# Fitting a nanobody around an aspartate

An aspartate on a helix of the target, an IrrE N-terminal-like domain-containing protein from Propionibacteriaceae, sits cradled in hydrogen bonds from the starting nanobody's CDR2 loop. All structures and binding effects here are model predictions, and experiments might show otherwise.

Target: MNPPNPWAWLRSRPCIDLVWGGLPAGWRGATDGRTIWIAEGLTQRERRSTLAHEITHIELGLLGPQPPVCEERVRVATARWLLPDIEDVVHVLADSTPQDAAVDLWVTDDMLQTRLAHLTDDERDHMRRHVCAAA

Starting nanobody: QGQLVESGGGLVQPGGSLRLSCADAGDPLDSHSYAWYRQAPGKERELVARILIAGSTFYADFVKGRFTISRDNAKSTLYLQMNSLKPEDTAMYYCARIVLDPDGETYWGQGTRVTVSA

Structure prediction before any mutation:
């Protein structure tokens, strides 16, 4: 119904500070659990996706340096949070390029690709049943 | 000014058509997601249709192809074309601008009344 709102999550937690910049070159975001850093110069979709990613680190308790498997867990959880209803994703993709779909869904291209690469079996089966009915 | 102003409501017979308009004088329409909602007396406000930033549309199930949301970016105007109107469509219709970042606020118009009766 309403899109997920990472900014509202942050506003509800005044003990967590948001800081713009102060990151190594090439980094989009970071967190130590009390502060979230977000790079300057990001697009709005990049800022939202980056904030959600750092919030996901906090929610999962995966703070500090993480092995690649744990970073992947964070990416997948973030994509599922920002794009909770796969039917909405498929609906938008039916008539648009992946780039326009990411704009409509208000995520980065990478986030959309991650969501589509990690469907549950139920989601995959649900989509098969409904694709023929929508044709 | 950032105010949403609806128009085009009125009294119409069953089976008739109306086109609602919503002017947004401050912002380009392709910078936000927009929606039409409706509220009948004694009921909760419910989504009718949405148009997303790049143009994708969603419709409530009760619409069943009868309504079309659209926008004219040059006129900063959102539309709801309503065809095959039924008495059940009688409600106040509200335009909403959904601002995704950073605040995630929804801005509402004051509404326009649609009455469908013989």

Numbering runs sequentially along each chain, without an antibody scheme. Each round mutates the template, the best design so far.

## The CDR2 and CDR3 loops

Round 1: Can Ile53 to Leu improve on a CDR2 residue that rests against target Val103 and Trp106 and hydrogen-bonds to Asp104 through its backbone?

Prediction: Leucine underperforms in silico, and Ile53 stays. No reliable binding pose emerges, so a preference for isoleucine's branching is only a guess.

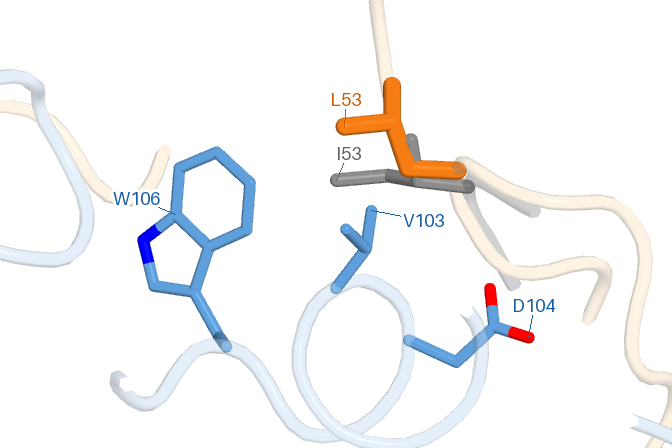
Ile53 to Leu, with the old side chain gray, the new one orange, and target Val103, Asp104 and Trp106 blue. In every panel, a dashed line is a polar contact in that particular model; some don't hold up in repeat predictions, and the text doesn't count them.

Round 2: What does Gly104 to Gln do in CDR3, where the glycine only grazes target Asn5?

Prediction: The mutation is predicted to be neutral and is not kept. Glutamine meets Asn5 and hydrogen-bonds to the target's Pro3 backbone, but binder Pro102 loses its bond to target Arg11, perhaps cancelling the gain.

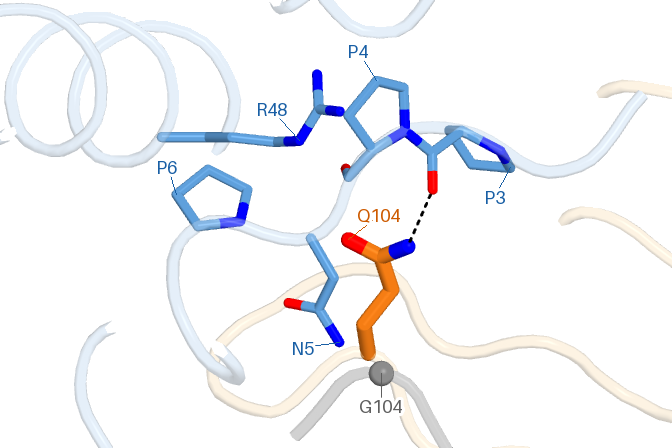
Gly104 to Gln near target Pro3, Asn5 and Arg48.

Round 3: Binder Ser56 touches target Val92 and bonds to Asp104 through both backbone and side chain. How does Ser56 to Asp fare?

Prediction: Predicted binding is far weaker, so serine remains. The variant cannot be placed with confidence. Plausibly, replacing a hydroxyl donor with a carboxylate sets two negative charges against each other.

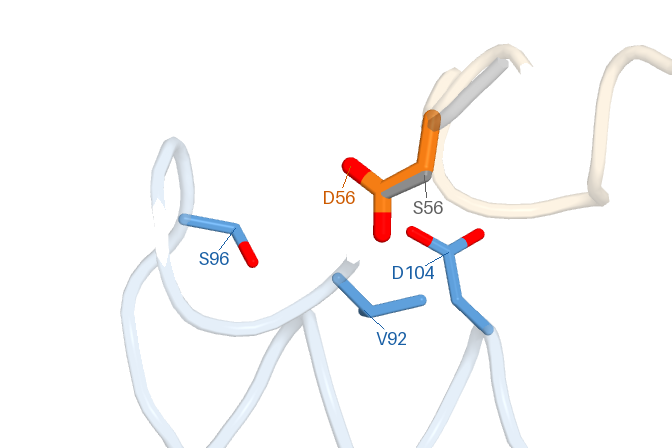
Ser56 to Asp, overlaid on the template's pose, with target Val92, Ser96 and Asp104.

Round 4: In CDR3, Pro102 lies against target Trp7, its backbone bonded to Arg11. What follows from Pro102 to Glu?

Prediction: This variant far outperforms the template in silico and replaces it. Glutamate retains both contacts, reaches target Trp20 and forms a salt bridge with Arg47. The added packing and charge pairing probably outweigh the lost backbone bond between binder Asp103 and target Arg11.

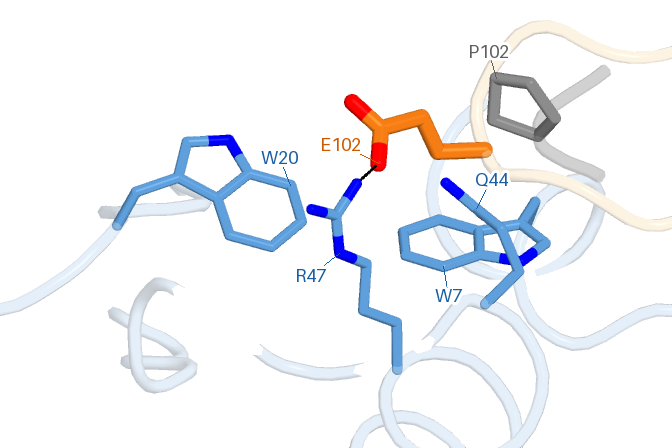
Pro102 to Glu among target Trp7, Trp20, Gln44 and Arg47.

## Around target Trp106, Asp104 and Val92

Round 5: Leu100 in CDR3 now touches target Pro3, Arg48 and Trp106, with a backbone bond to Trp7. Does Leu100 to Tyr suit this patch?

Prediction: Tyrosine is predicted to impair binding and is dropped. It preserves these contacts except the one with Arg48, suggesting that a flat ring fits less well than leucine's forked tip.

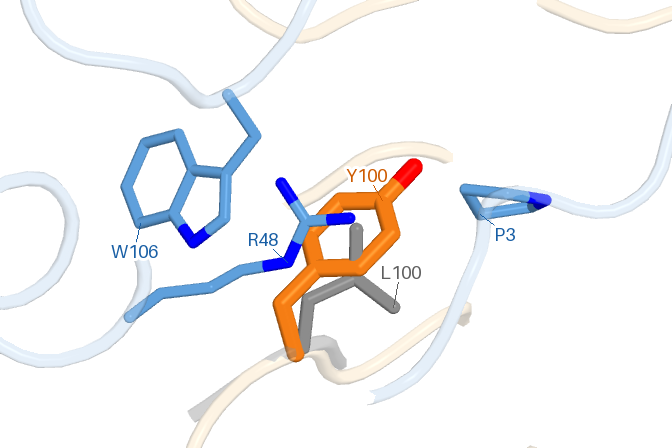
Leu100 to Tyr beside target Pro3, Arg48 and Trp106.

Round 6: What about Ala54 to His, where the binder's alanine nestles against target Asp100 and Val103 and bonds to Asp104 through its backbone?

Prediction: Predicted binding is weaker, and Ala54 stays. Histidine adds its own packing and hydrogen bond to Asp104, but binder Gly55 and the Ser56 side chain lose their bonds to it, and Ser56 leaves target Val92. The larger residue seems to unsettle its neighbours.

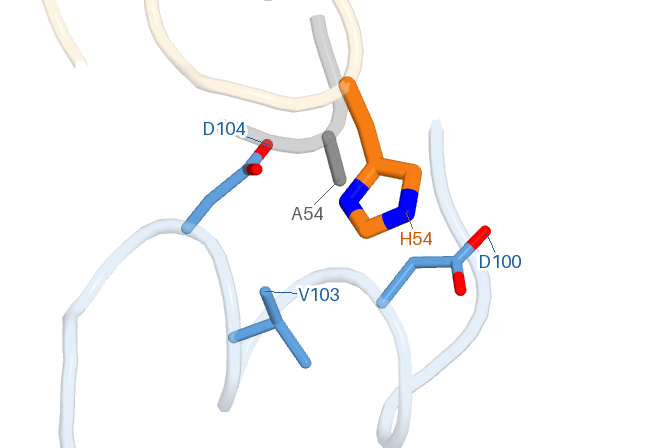
Ala54 to His with target Asp100, Val103 and Asp104.

Round 7: Binder Phe58 spreads across target Asp88, His91 and Val92. What happens with Phe58 to Gln?

Prediction: The change is predicted to be strongly deleterious and is set aside. Glutamine hardly reaches those residues, and the binder's Ser56 side chain loses its bond to target Asp104. A flexible amide probably cannot replace the ring's broad nonpolar face.

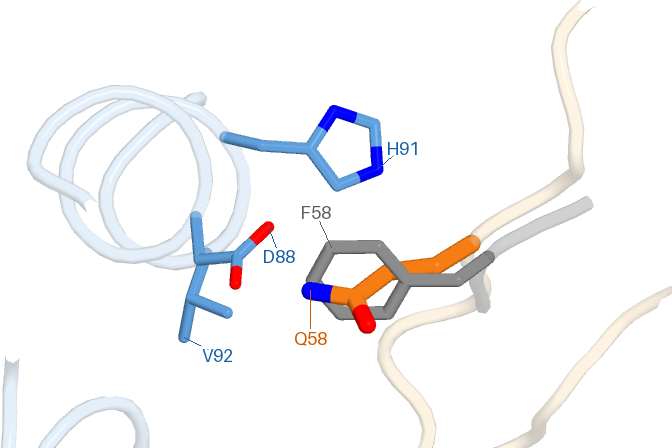
Phe58 to Gln opposite target Asp88, His91 and Val92.

Round 8: How does Leu52 to His play out, given that this CDR2 leucine leans on target Asp104?

Prediction: It underperforms by a wide margin in silico, so Leu52 remains. Histidine touches target Val92 as well as Asp104, and new contacts appear elsewhere, including a salt bridge from binder Arg50 to target Asp88. However, binder Gly55 and Thr57 lose their backbone bonds to the target, and Phe58 slips off Val92. The polar ring may shift the whole loop.

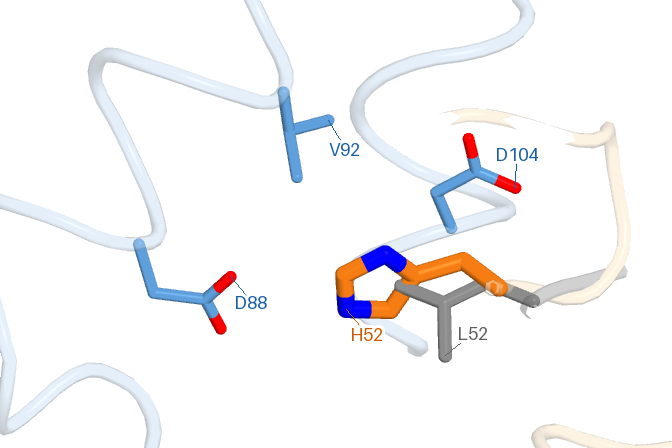
Leu52 to His near target Asp88, Val92 and Asp104.

Round 9: What does Leu100 to Trp make of the binder leucine's place against target Pro3, Arg48 and Trp106?

Prediction: Binding is predicted to weaken, leaving the template unchanged. Tryptophan holds Pro3 and Trp106 but loses Arg48, and its backbone bond moves from target Trp7 to Trp106. Binder Gly55 also lets go of Asp104, so the bulk may disturb CDR2.

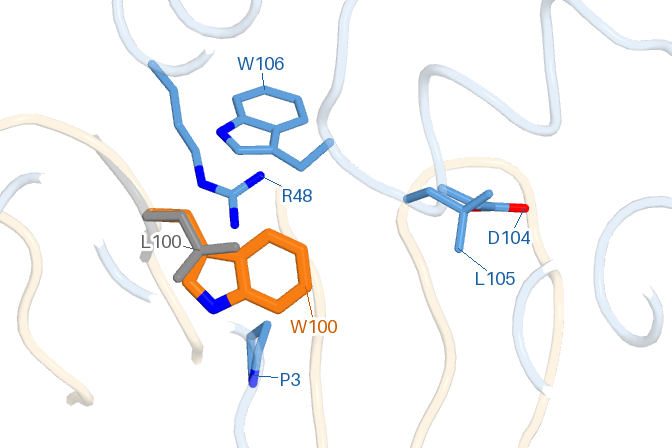
Leu100 to Trp with target Pro3, Arg48, Asp104 and Trp106.

Round 10: Binder Gly55 offers a backbone hydrogen bond to target Asp104. What is the effect of Gly55 to Tyr?

Prediction: The mutation is predicted to impair binding severely, and glycine stays. Tyrosine only brushes Asp104, and a new bond from binder Arg50 to target Asn2 does not compensate. The turn likely needs a backbone shape that glycine adopts most easily.

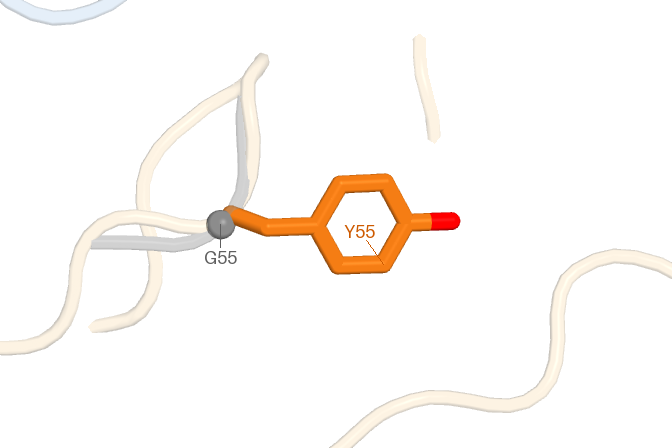
Gly55 to Tyr in the binder.

Round 11: Leu100 to Ile changes the branching but not the size of the binder residue touching target Pro3, Arg48 and Trp106. Does that matter?

Prediction: Isoleucine underperforms in silico and is not adopted. Arg48 contact disappears, and the backbone bond switches from target Trp7 to Trp106. Tyrosine, tryptophan and isoleucine all lose Arg48, which suggests that leucine's particular shape matters.

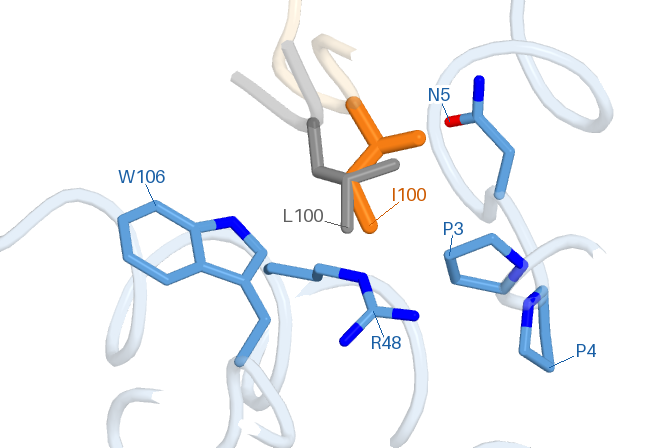
Leu100 to Ile near target Pro3, Arg48 and Trp106.

## Along the target's N-terminal stretch

Round 12: Binder Gly104 now skims target Arg11. What comes of Gly104 to Val?

Prediction: Valine is predicted to be deleterious, so glycine remains. It too scarcely meets Arg11. Binder Glu105 gains a hydrogen bond to target Asn5 and a salt bridge with Arg11, while binder Asp101 leaves target Gln44. These mixed changes do not clearly explain the result.

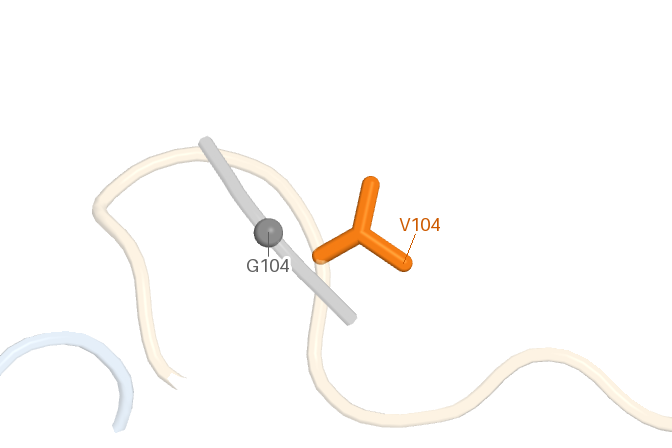
Gly104 to Val in the binder.

Round 13: Ser33 in CDR1 makes no lasting contact with the target. Does Ser33 to Tyr change anything?

Prediction: Predicted binding is stronger, and Tyr33 joins the template. It reaches target Pro3 and Asp104 and hydrogen-bonds to the Asp104 backbone, while binder Ser56 gains packing against that aspartate. The long, hydroxyl-tipped side chain apparently spans a gap that serine cannot.

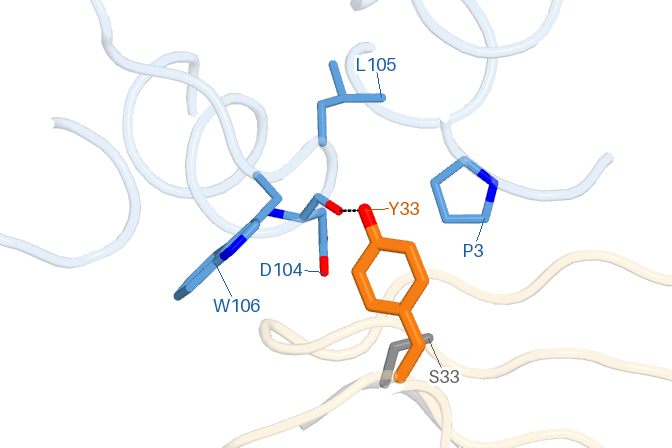
Ser33 to Tyr with target Pro3, Asp104, Leu105 and Trp106.

Round 14: Binder Arg50 hydrogen-bonds to the backbone of target Met1. How does Arg50 to Gln compare?

Prediction: Glutamine is predicted to improve binding and is carried forward. The bond survives, and binder Tyr33, Leu52 and Phe58 now all touch Met1. A smaller, uncharged side chain may let the methionine settle among them.

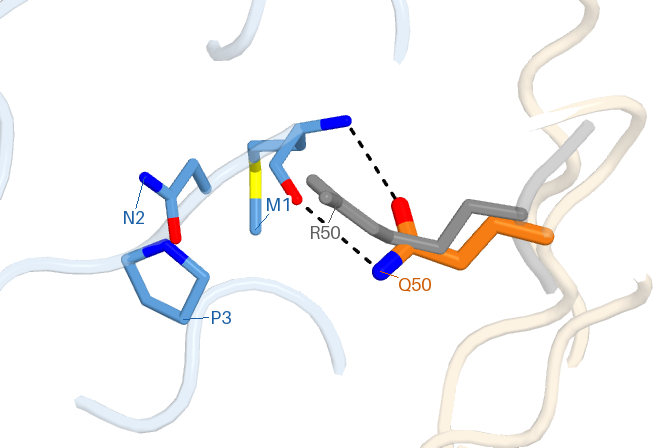
Arg50 to Gln beside target Met1, Asn2 and Pro3.

## CDR2 against the helices

Round 15: What does Ile53 to Val do to the binder's packing against target Val103 and Trp106 and its backbone bond to Asp104?

Prediction: Predicted binding is about the same, and the template keeps isoleucine. Valine preserves all these contacts. It branches at the beta carbon, as isoleucine does and leucine does not, which may explain why it is tolerated.

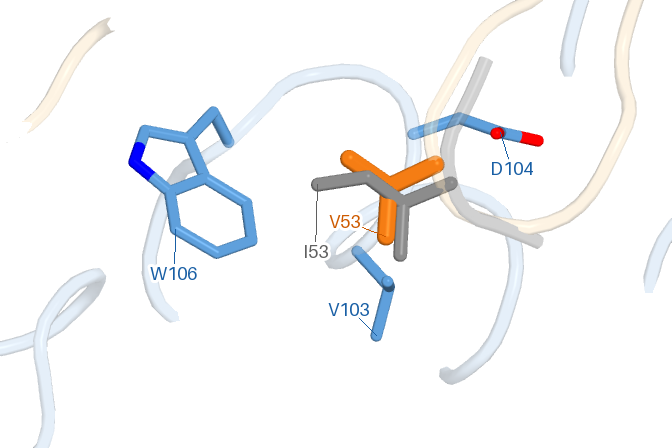
Ile53 to Val with target Val103, Asp104 and Trp106.

Round 16: Binder Thr57 bonds through its backbone to target His91. Where does Thr57 to Gln lead?

Prediction: The swap is predicted to be neutral, and Thr57 stays. The bond persists, presumably because it depends little on the side chain.

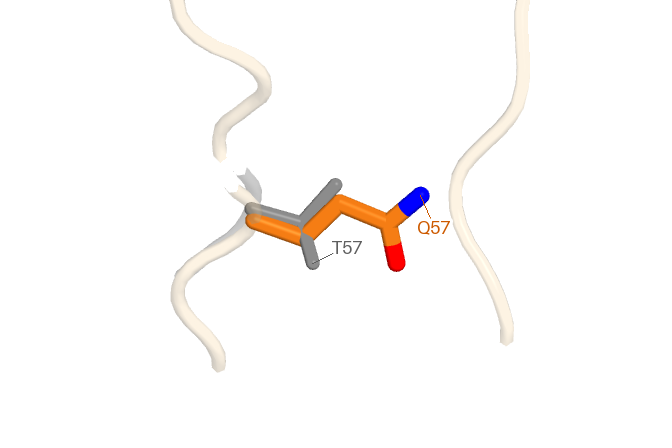
Thr57 to Gln in the binder.

## The whole interface

The best design combines Ser33 to Tyr, Arg50 to Gln and Pro102 to Glu. It far outperforms the starting nanobody in silico, with a confidently modelled interface.

Final nanobody: QGQLVESGGGLVQPGGSLRLSCADAGDPLDSHYYAWYRQAPGKERELVAQILIAGSTFYADFVKGRFTISRDNAKSTLYLQMNSLKPEDTAMYYCARIVLDEDGETYWGQGTRVTVSA

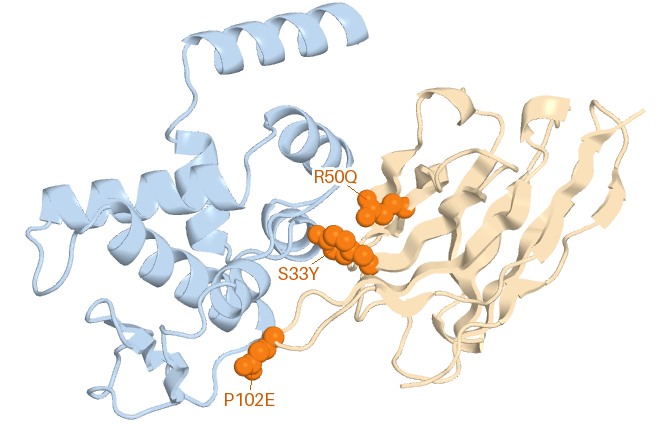
The final complex, with the target pale blue, the binder pale orange and side chains that differ from the start as orange spheres.

The predictions favor a compact CDR2 turn around target Asp104: a small Ala54, glycine at 55 and a hydroxyl at 56. Nonpolar residues flank it, with leucine at 52, a beta-branched side chain at 53 and an aromatic ring at 58. Position 57 accepts threonine or glutamine.

Toward the target's N-terminus, they favor tyrosine at binder position 33, uncharged glutamine at 50 and leucine at 100. Glutamate at 102 suits target Trp7, Trp20 and the nearby arginines, although its Arg47 salt bridge is not seen in the final model.

The changes to avoid, by these predictions, are bulk in the CDR2 turn, a negative charge facing Asp104, polar replacements for binder Leu52 or Phe58, rings or beta-branching at 100, and valine at 104.